How does a binder grip a surface that mixes greasy side chains, charged ones and stretches of backbone able to form hydrogen bonds? That is the problem posed by this site on a DUF559 domain-containing protein from Hymenobacter, where strands lie between helices. Covering nonpolar surface is generally favorable, but any polar group buried along with it needs a partner to make up for the water it loses.

The binder is a nanobody (VHH). All structures and outcomes here are computed predictions, and none comes from an experiment.

The target's sequence is: MFTANKNQYSKLDLKGRARRMRHEPTAAEDKLWQQLRGGQLGVKFRRQHSIDRYIVDFVCLSHKLIVELDGAGHAEPDQADYDRGRSALLEELGYCILRFSNEQALNQMDAVLAAIKTNL

The starting nanobody is: QLQLVESGGGLVQPGGSLRLSCAASGFTFSRSTMAWVRQPHGKGLEYIATISHRGKFSWYSDSVKGRFTISRDNAKNTLYLQMNSLKPEDTAMYYCAKTTYALPPSGGADYKGQGTQVTVSS

Modelled complex:
Amino acid sequence: MFTANKNQYSKLDLKGRARRMRHEPTAAEDKLWQQLRGGQLGVKFRRQHSIDRYIVDFVCLSHKLIVELDGAGHAEPDQADYDRGRSALLEELGYCILRFSNEQALNQMDAVLAAIKTNL
Amino acid sequence: QLQLVESGGGLVQPGGSLRLSCAASGFTFSRSTMAWVRQPHGKGLEYIATISHRGKFSWYSDSVKGRFTISRDNAKNTLYLQMNSLKPEDTAMYYCAKTTYALPPSGGADYKGQGTQVTVSS
């Protein structure tokens, strides 16, 4: 018996996780991590951490702060609805979510770090 | 059901003051970054102020810095904007907004209310 699409389960059942697992770290994500790692802001951040059914880019568990880098794809309606539901769930679990663009991380890192620090 | 309900707008003379309020419900207000955005007639949305979830950090656009003050009361799920030294160019529809961006991008809020009109005119 032949299934029509062997990979469909990974795409449909793990849409958020599959997108996150296929997502290669960008230069912006690596640049931000180099500033967050090692307790450099006085708290521990983790990268690509699971919270409930979602994987987040960076999180400080002790302060319940999630930091994410947002790509240019936010204009698509299905992605926007998915992101709103994800944010609502994470906020119900007590997390604050801060998003920045890749360009902000690459070109305005001092401002990004200042905003993160004030939300700790 | 997420709701943001703005109030406090009206007609005021140049140099006057208004205080806007926003009643929030249907989400975890105390964990959310909040903002005021405005839309002058026939123009796009402009972020004018943001405030962190604990109220310890605020950002203001250059157009309102020094004249407007954003604040919040997490016990009452309410966001405020104190507007002083109002100018005719402050005339706009003002919206309370829930956002995840501490440094506002051009063009976007996750959610905004229906707005309250502020008109600054002789």
């Amino acid at each position: 018996m032949f299934t029509a699409n062997k990979n469909q389960y990974s795409k449909l059942d793990l849409k958020g996780r599959a997108r996150r697992m296929r997502h290669e770290p960008t230069a912006a994500e690596d640049k931000l991590w180099q500033q967050l790692r090692g307790g450099q802001l006085g708290v521990k951040f983790r990268r690509q951490h699971s919270i409930d059914r979602y994987i987040v880019d960076f999180v400080c568990l002790s302060h319940k702060l999630i930091v994410e880098l947002d790509g240019a794809g936010h204009a698509e309606p299905d992605q926007a609805d998915y992101d709103r539901g994800r944010s609502a769930l994470l906020e119900e679990l007590g997390y604050c979510i801060l998003r920045f663009s890749n360009e902000q991380a690459l070109n305005q890192m001092d401002a990004v770090l200042a905003a993160i620090k004030t939300n700790l | 059901q997420l709701q943001l309900v703005e109030s406090g707008g009206g007609l005021v003379q140049p140099g006057g003051s208004l205080r806007l309020s926003c009643a929030a419900s249907g989400f975890t207000f105390s964990r959310s970054t909040m903002a005021w955005v405005r839309q002058p007639h026939g123009k796009g949305l402009e972020y004018i102020a943001t405030i962190s979830h604990r109220g310890k950090f605020s950002w203001y656009s250059d157009s309102v810095k020094g004249r407007f003050t954003i604040s919040r009361d997490n016990a009452k799920n309410t966001l405020y904007l104190q507007m002083n030294s109002l100018k005719p160019e402050d005339t706009a529809m003002y919206y309370c907004a829930k956002t995840t961006y501490a440094l506002p991008p051009s063009g976007g809020a996750d959610y905004k209310g229906q707005g309250t009109q502020v008109t600054v005119s002789s």

Numbering runs sequentially along each chain rather than by an antibody scheme. In each trial, a script makes one or more replacements in the parent, meaning the best design so far.

Could I trouble you to assess whether arginine in place of Ser32, with phenylalanine in place of Leu103, makes this a better or a worse binder?

Neither; it is predicted to stay comparable, and the parent stands. In the binder's first recognition loop, CDR1, Ser32 only grazes target Glu91, whereas arginine lies against it and forms a salt bridge. In CDR3, phenylalanine keeps leucine's contacts with target Phe100 and Ala111 and adds packing and a backbone hydrogen bond to target Gln104. Among other shifts, binder Lys98 loses its own salt bridge to Glu91, so gains and losses may cancel.

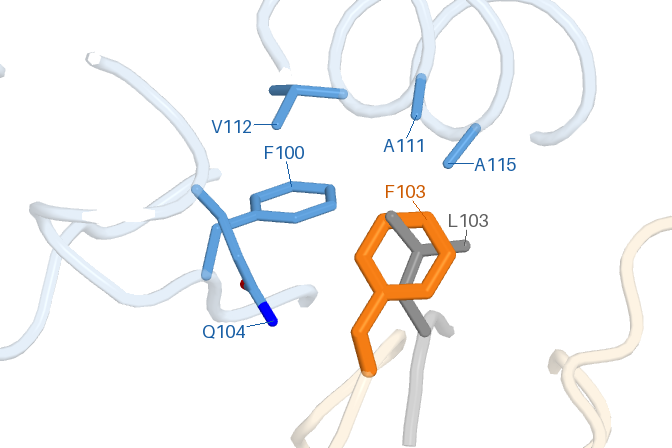
Phenylalanine (orange) in place of binder Leu103 (gray), with target Phe100, Gln104, Ala111, Val112 and Ala115 in blue. The close-ups each come from a single predicted structure, whose polar contacts are dashed; the text goes by what most predictions agree on, which may be fewer bonds.

What's the likely effect of alanine in place of Ser52 together with lysine in place of Arg54?

Likely no real change in predicted binding, so neither is kept. Both lie in CDR2. Position 52 hardly reaches target Asn119 as either serine or alanine, and lysine reproduces arginine's hydrogen bond to the backbone of target Leu120. One long, positive donor appears to stand in for another.

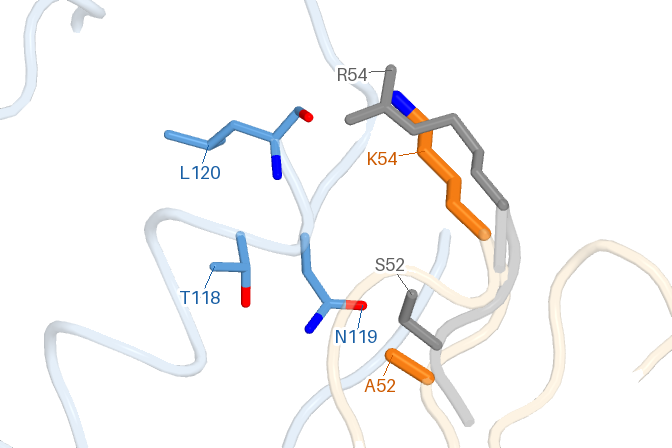
Alanine in place of binder Ser52 and lysine in place of Arg54, beside target Thr118, Asn119 and Leu120.

Does aspartate in place of Thr33 make the binder–target association less stable?

Yes, the modelled association becomes less stable, and threonine stays. This CDR1 residue sits just at the edge of target Leu98. The variant cannot be placed reliably on the target, so its contacts are unknown. A charge near that nonpolar side chain could be costly, but this is conjecture.

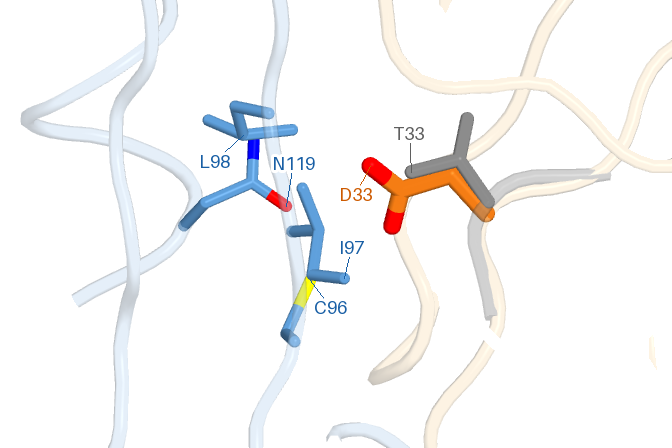
Aspartate in place of binder Thr33, laid onto the parent's pose near target Cys96, Ile97, Leu98 and Asn119.

Up, down or flat: how does methionine in place of Phe57 affect predicted binding?

Flat, and the parent is unchanged. The CDR2 phenylalanine rests on Thr118 in a target helix, while methionine touches both Thr118 and nearby Ala115. A flexible nonpolar chain seems to cover this patch about as well as a ring does.

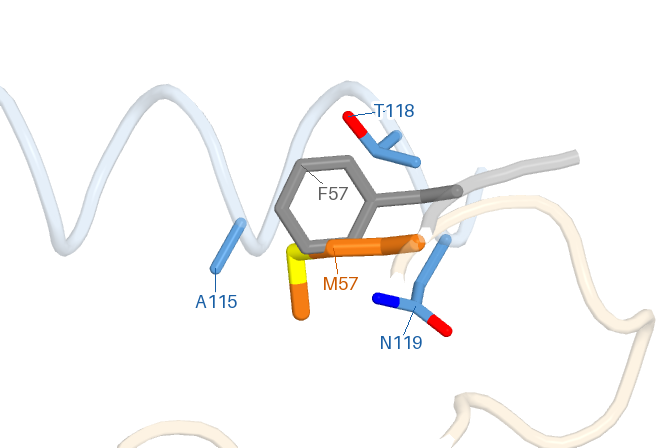
Methionine in place of binder Phe57, with target Ala115, Thr118 and Asn119.

Would serine in place of Asp110 make a better or a worse binder?

Neither; the prediction is comparable, and aspartate remains. This CDR3 residue makes only marginal contact with target Arg84, and serine finds no lasting partner. The opposite charges apparently engage too little for their pairing to be missed.

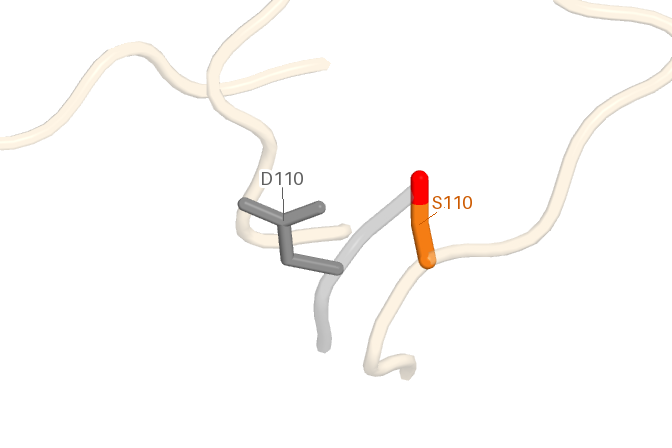
Serine in place of binder Asp110, with no target residue close enough to be drawn.

What is likely to follow from valine in place of Thr100?

A large gain in predicted binding, and this variant becomes the parent. In CDR3, threonine nestles against Ile97 and Arg99 of a target strand, making a backbone-to-backbone hydrogen bond with Arg99 and a further hydrogen bond to that residue. Valine gives up the latter but keeps the packing and the backbone pairing, and binder Leu103 gains contact with target Ala115.

Valine has nearly threonine's shape, with a methyl where the hydroxyl was. Plausibly, the hydroxyl's bond does not repay the cost of leaving water, while a methyl suits Ile97 and the hydrocarbon stem of Arg99.

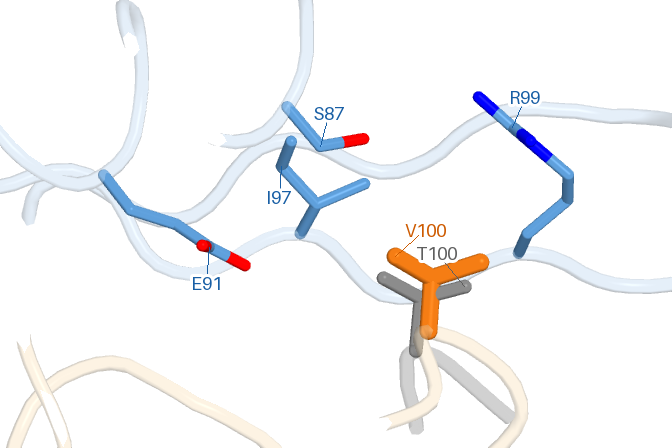
Valine in place of binder Thr100, among target Ser87, Glu91, Ile97 and Arg99.

Do asparagine in place of Ser32 and glutamine in place of Lys56 make the association less stable?

Yes, it is predicted to be much less stable, and both are discarded. Before and after, position 32 only brushes target Glu91, as position 56 in CDR2 does target Thr118. Elsewhere, binder Arg31 loses its packing against target Glu91, and binder Leu103 leaves target Ala115. These shifts hardly explain so large a drop, and this trial cannot divide the blame between the replacements.

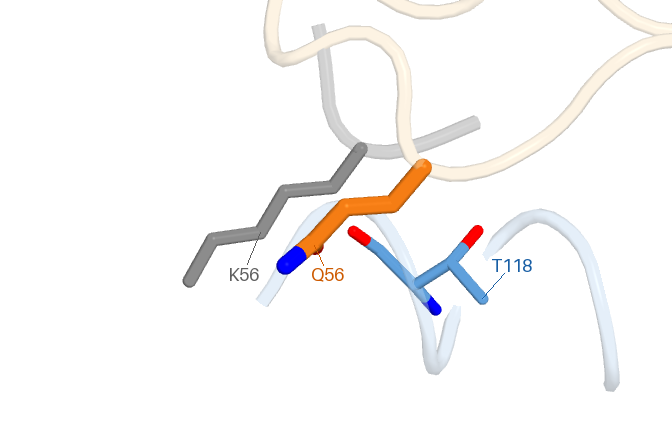
Glutamine in place of binder Lys56, near target Thr118.

Is predicted binding up, down or flat with tryptophan in place of Val100?

Down, by a long way, so valine stays. Tryptophan retains the contacts with target Ile97 and Arg99, including the backbone pairing, and adds contact with target Ser87 and a hydrogen bond to target Glu91. Binder Arg31, meanwhile, no longer rests on Glu91. The bulky ring probably crowds a space suited to a small branched residue, a reminder that new contacts need not mean a better fit.

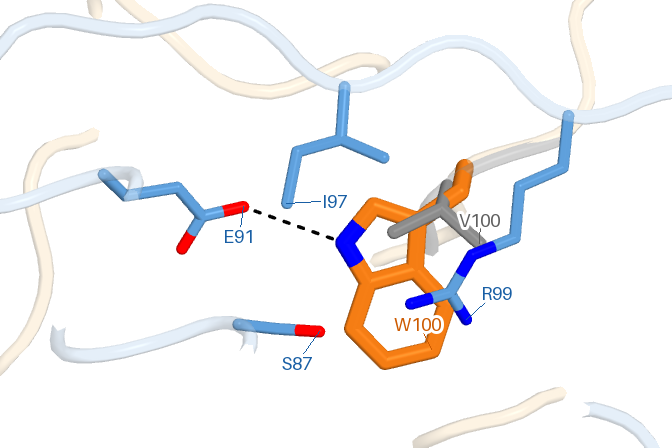
Tryptophan in place of binder Val100, among target Ser87, Glu91, Ile97 and Arg99.

Could you judge whether glycine in place of Lys56 gives a better or a worse binder?

A worse binder, by prediction, and it is set aside. Neither residue does more than skim target Thr118, but binder Leu103 loses its contact with target Ala115. The effect may be indirect, with lysine contributing to the loop's shape or the binder's charge.

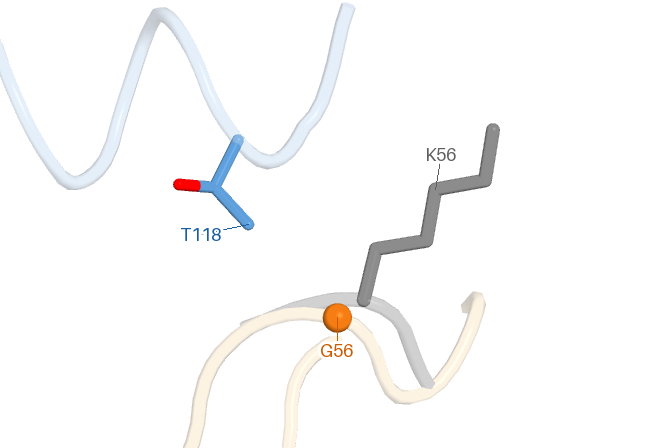
Glycine in place of binder Lys56, near target Thr118.

What's the likely effect of serine in place of Lys56?

Likely a loss in computed binding, so lysine is retained. Serine makes a hydrogen bond to the backbone of target Thr118, a residue lysine scarcely reaches. Binder Leu103 also gains contact with target Val112, while binder Arg31 comes away from target Glu91. The new bond apparently cannot make up for whatever lysine supplies, which the contacts do not reveal.

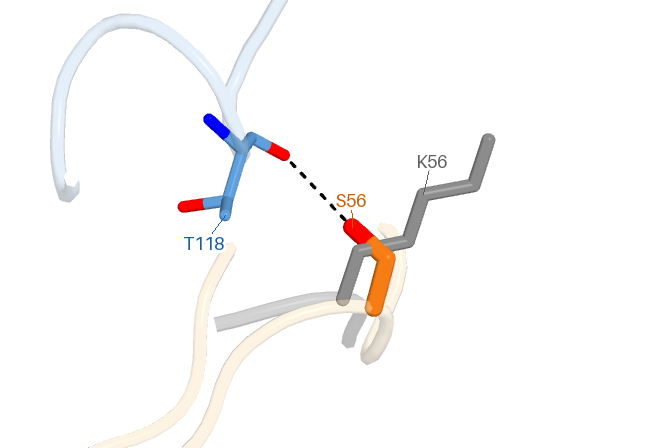
Serine in place of binder Lys56, near target Thr118.

Does valine in place of Ala102 destabilize the association?

No, the predicted association becomes more stable, and this is the new parent. The CDR3 alanine falls just short of packing with target Leu98 and Ala115, whereas valine settles against Leu98 and Phe100 on the target strand. Its extra methyl groups probably fill nonpolar space that alanine leaves open. Binder Ser32 and Ser52 also gain hydrogen bonds to target Glu91 and Asn119 respectively, although binder Leu103 loses touch with Ala115.

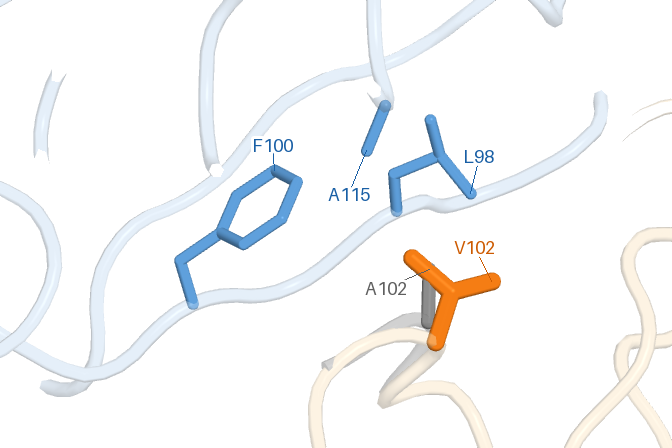
Valine in place of binder Ala102, with target Leu98, Phe100 and Ala115.

Up, down or flat: where does tryptophan in place of Tyr101 take modelled binding?

Flat, so tyrosine stays in CDR3. It lies against target Asp70, Arg99 and Phe100 and hydrogen bonds to Asp70. Tryptophan keeps that packing and extends it to target Ser101, and binder Leu103 picks up target Val112, but the hydrogen bond disappears. Broader coverage may roughly offset the lost polar interaction.

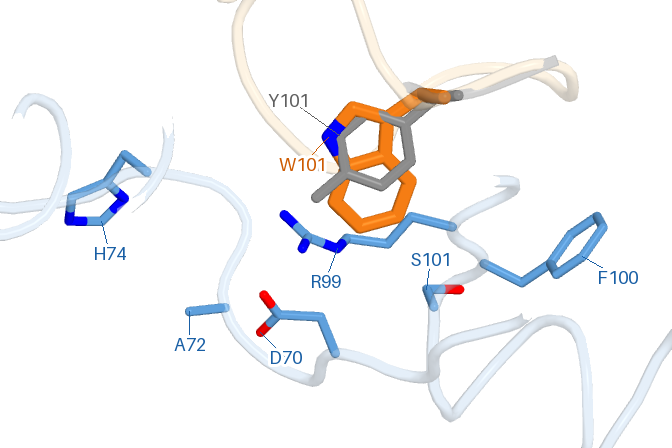
Tryptophan in place of binder Tyr101, with target residues including Asp70, Arg99, Phe100 and Ser101.

Now that the parent carries Val102, does glycine in place of Lys56 make it a better or a worse binder?

A worse one in the prediction, and the replacement is again dropped. Contact with target Thr118 is minimal for both residues, and this time nothing changes elsewhere. The contacts leave the result unexplained, and suggest that the earlier shift of binder Leu103 is not the whole reason for glycine's cost.

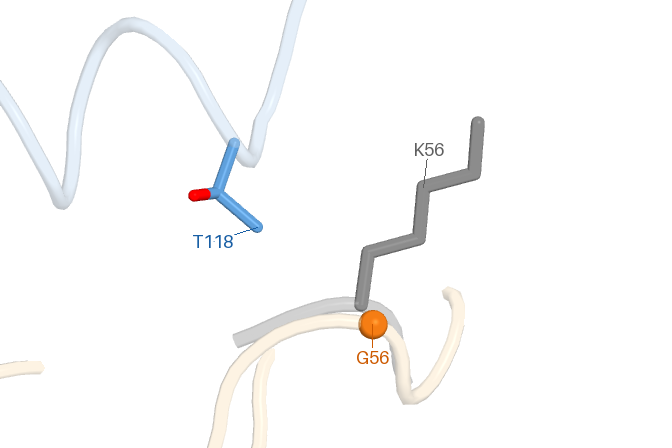
Glycine in place of binder Lys56, beside target Thr118.

What should we expect from glycine in place of Ser52 combined with glutamate in place of Asp110?

A gain in predicted binding, and both pass into the parent. Glycine gives up serine's hydrogen bond to target Asn119. Where aspartate has no stable contact, glutamate, one carbon longer, reaches a target helix, lying against Arg84 and hydrogen bonding to Ser87, though it also nears the like charge of Glu91.

Binder Leu103 gains contact with target Val112, while hydrogen bonds from binder Ser32 to target Glu91 and from binder Arg54 to the backbone of target Asn119 are lost. Glutamate's reach is a plausible explanation, but neither replacement is tested alone, so the credit belongs to the pair.

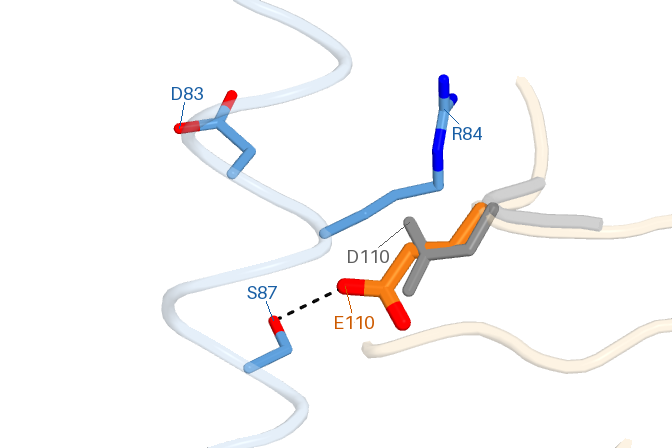
Glutamate in place of binder Asp110, with target Asp83, Arg84 and Ser87.

Does lysine in place of Arg54, on its own, make the association less stable?

No, computed stability is about the same, and arginine remains. Either side chain rests on Leu120 at the end of the target chain and hydrogen bonds to its backbone. The interaction seems not to require arginine's particular head group.

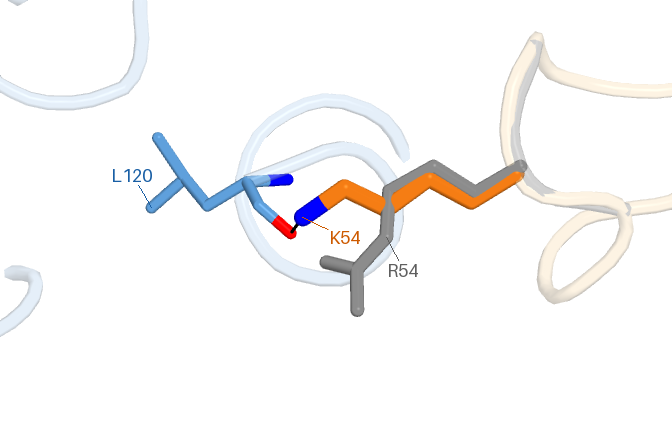
Lysine in place of binder Arg54, beside target Leu120.

Answer with up, down or flat: how does tryptophan in place of Arg31 affect predicted binding?

Sharply down, and the parent stands. From CDR1, arginine hydrogen bonds to the backbone of target Lys64 and Gly94 while lying against Gly94. Tryptophan touches target Glu91 and Gly94 but makes neither bond. Arginine's tip can donate to several carbonyl groups at once, and a ring's packing seems a poor substitute for that bridge.

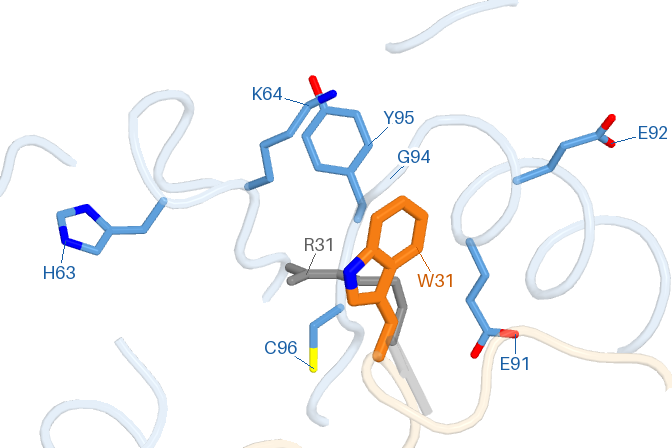
Tryptophan in place of binder Arg31, with target residues including Lys64, Glu91 and Gly94.

Which design comes out best overall?

It is the one with glycine in place of Ser52, valine in place of Thr100, valine in place of Ala102 and glutamate in place of Asp110. It is predicted to bind far better than the starting nanobody, and its interface is modelled with confidence.

Its sequence is: QLQLVESGGGLVQPGGSLRLSCAASGFTFSRSTMAWVRQPHGKGLEYIATIGHRGKFSWYSDSVKGRFTISRDNAKNTLYLQMNSLKPEDTAMYYCAKTVYVLPPSGGAEYKGQGTQVTVSS

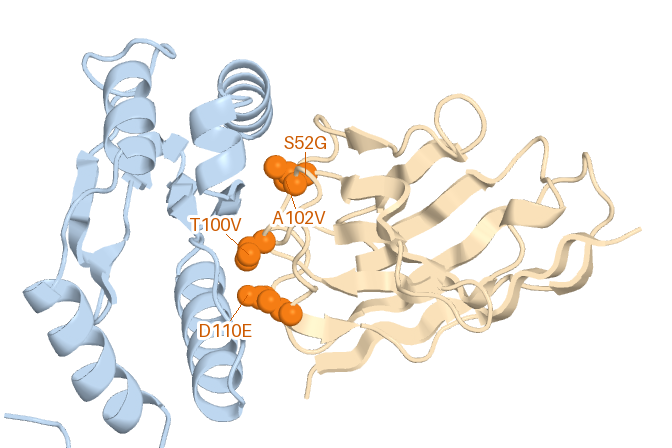
The whole final complex, with the target pale blue, the binder pale orange and the side chains that differ from the start as orange spheres.

What, then, does this target want from a binder?

The predictions favor a CDR3 that pairs its backbone with target Arg99 and lays compact nonpolar side chains along that strand: binder Val100 against target Ile97 and Arg99, and binder Val102 against target Leu98 and Phe100. Beside them, binder position 101 accepts tyrosine or tryptophan, and Leu103 covers target Phe100 and the adjoining helix. Binder Glu110, favored together with Gly52, joins Tyr111 against target Arg84, while binder Lys98 pairs with target Glu91.

Around this core, the models favor arginine at binder position 31 to bond with the target backbone, arginine or lysine at 54, and phenylalanine or methionine at 57. Binder His53 rests on target Cys96 and Asn119, though no trial tests it. The predictions argue against tryptophan at binder positions 31 and 100, against giving up Lys56 despite its scant contact, and, with less structural certainty, against aspartate at 33.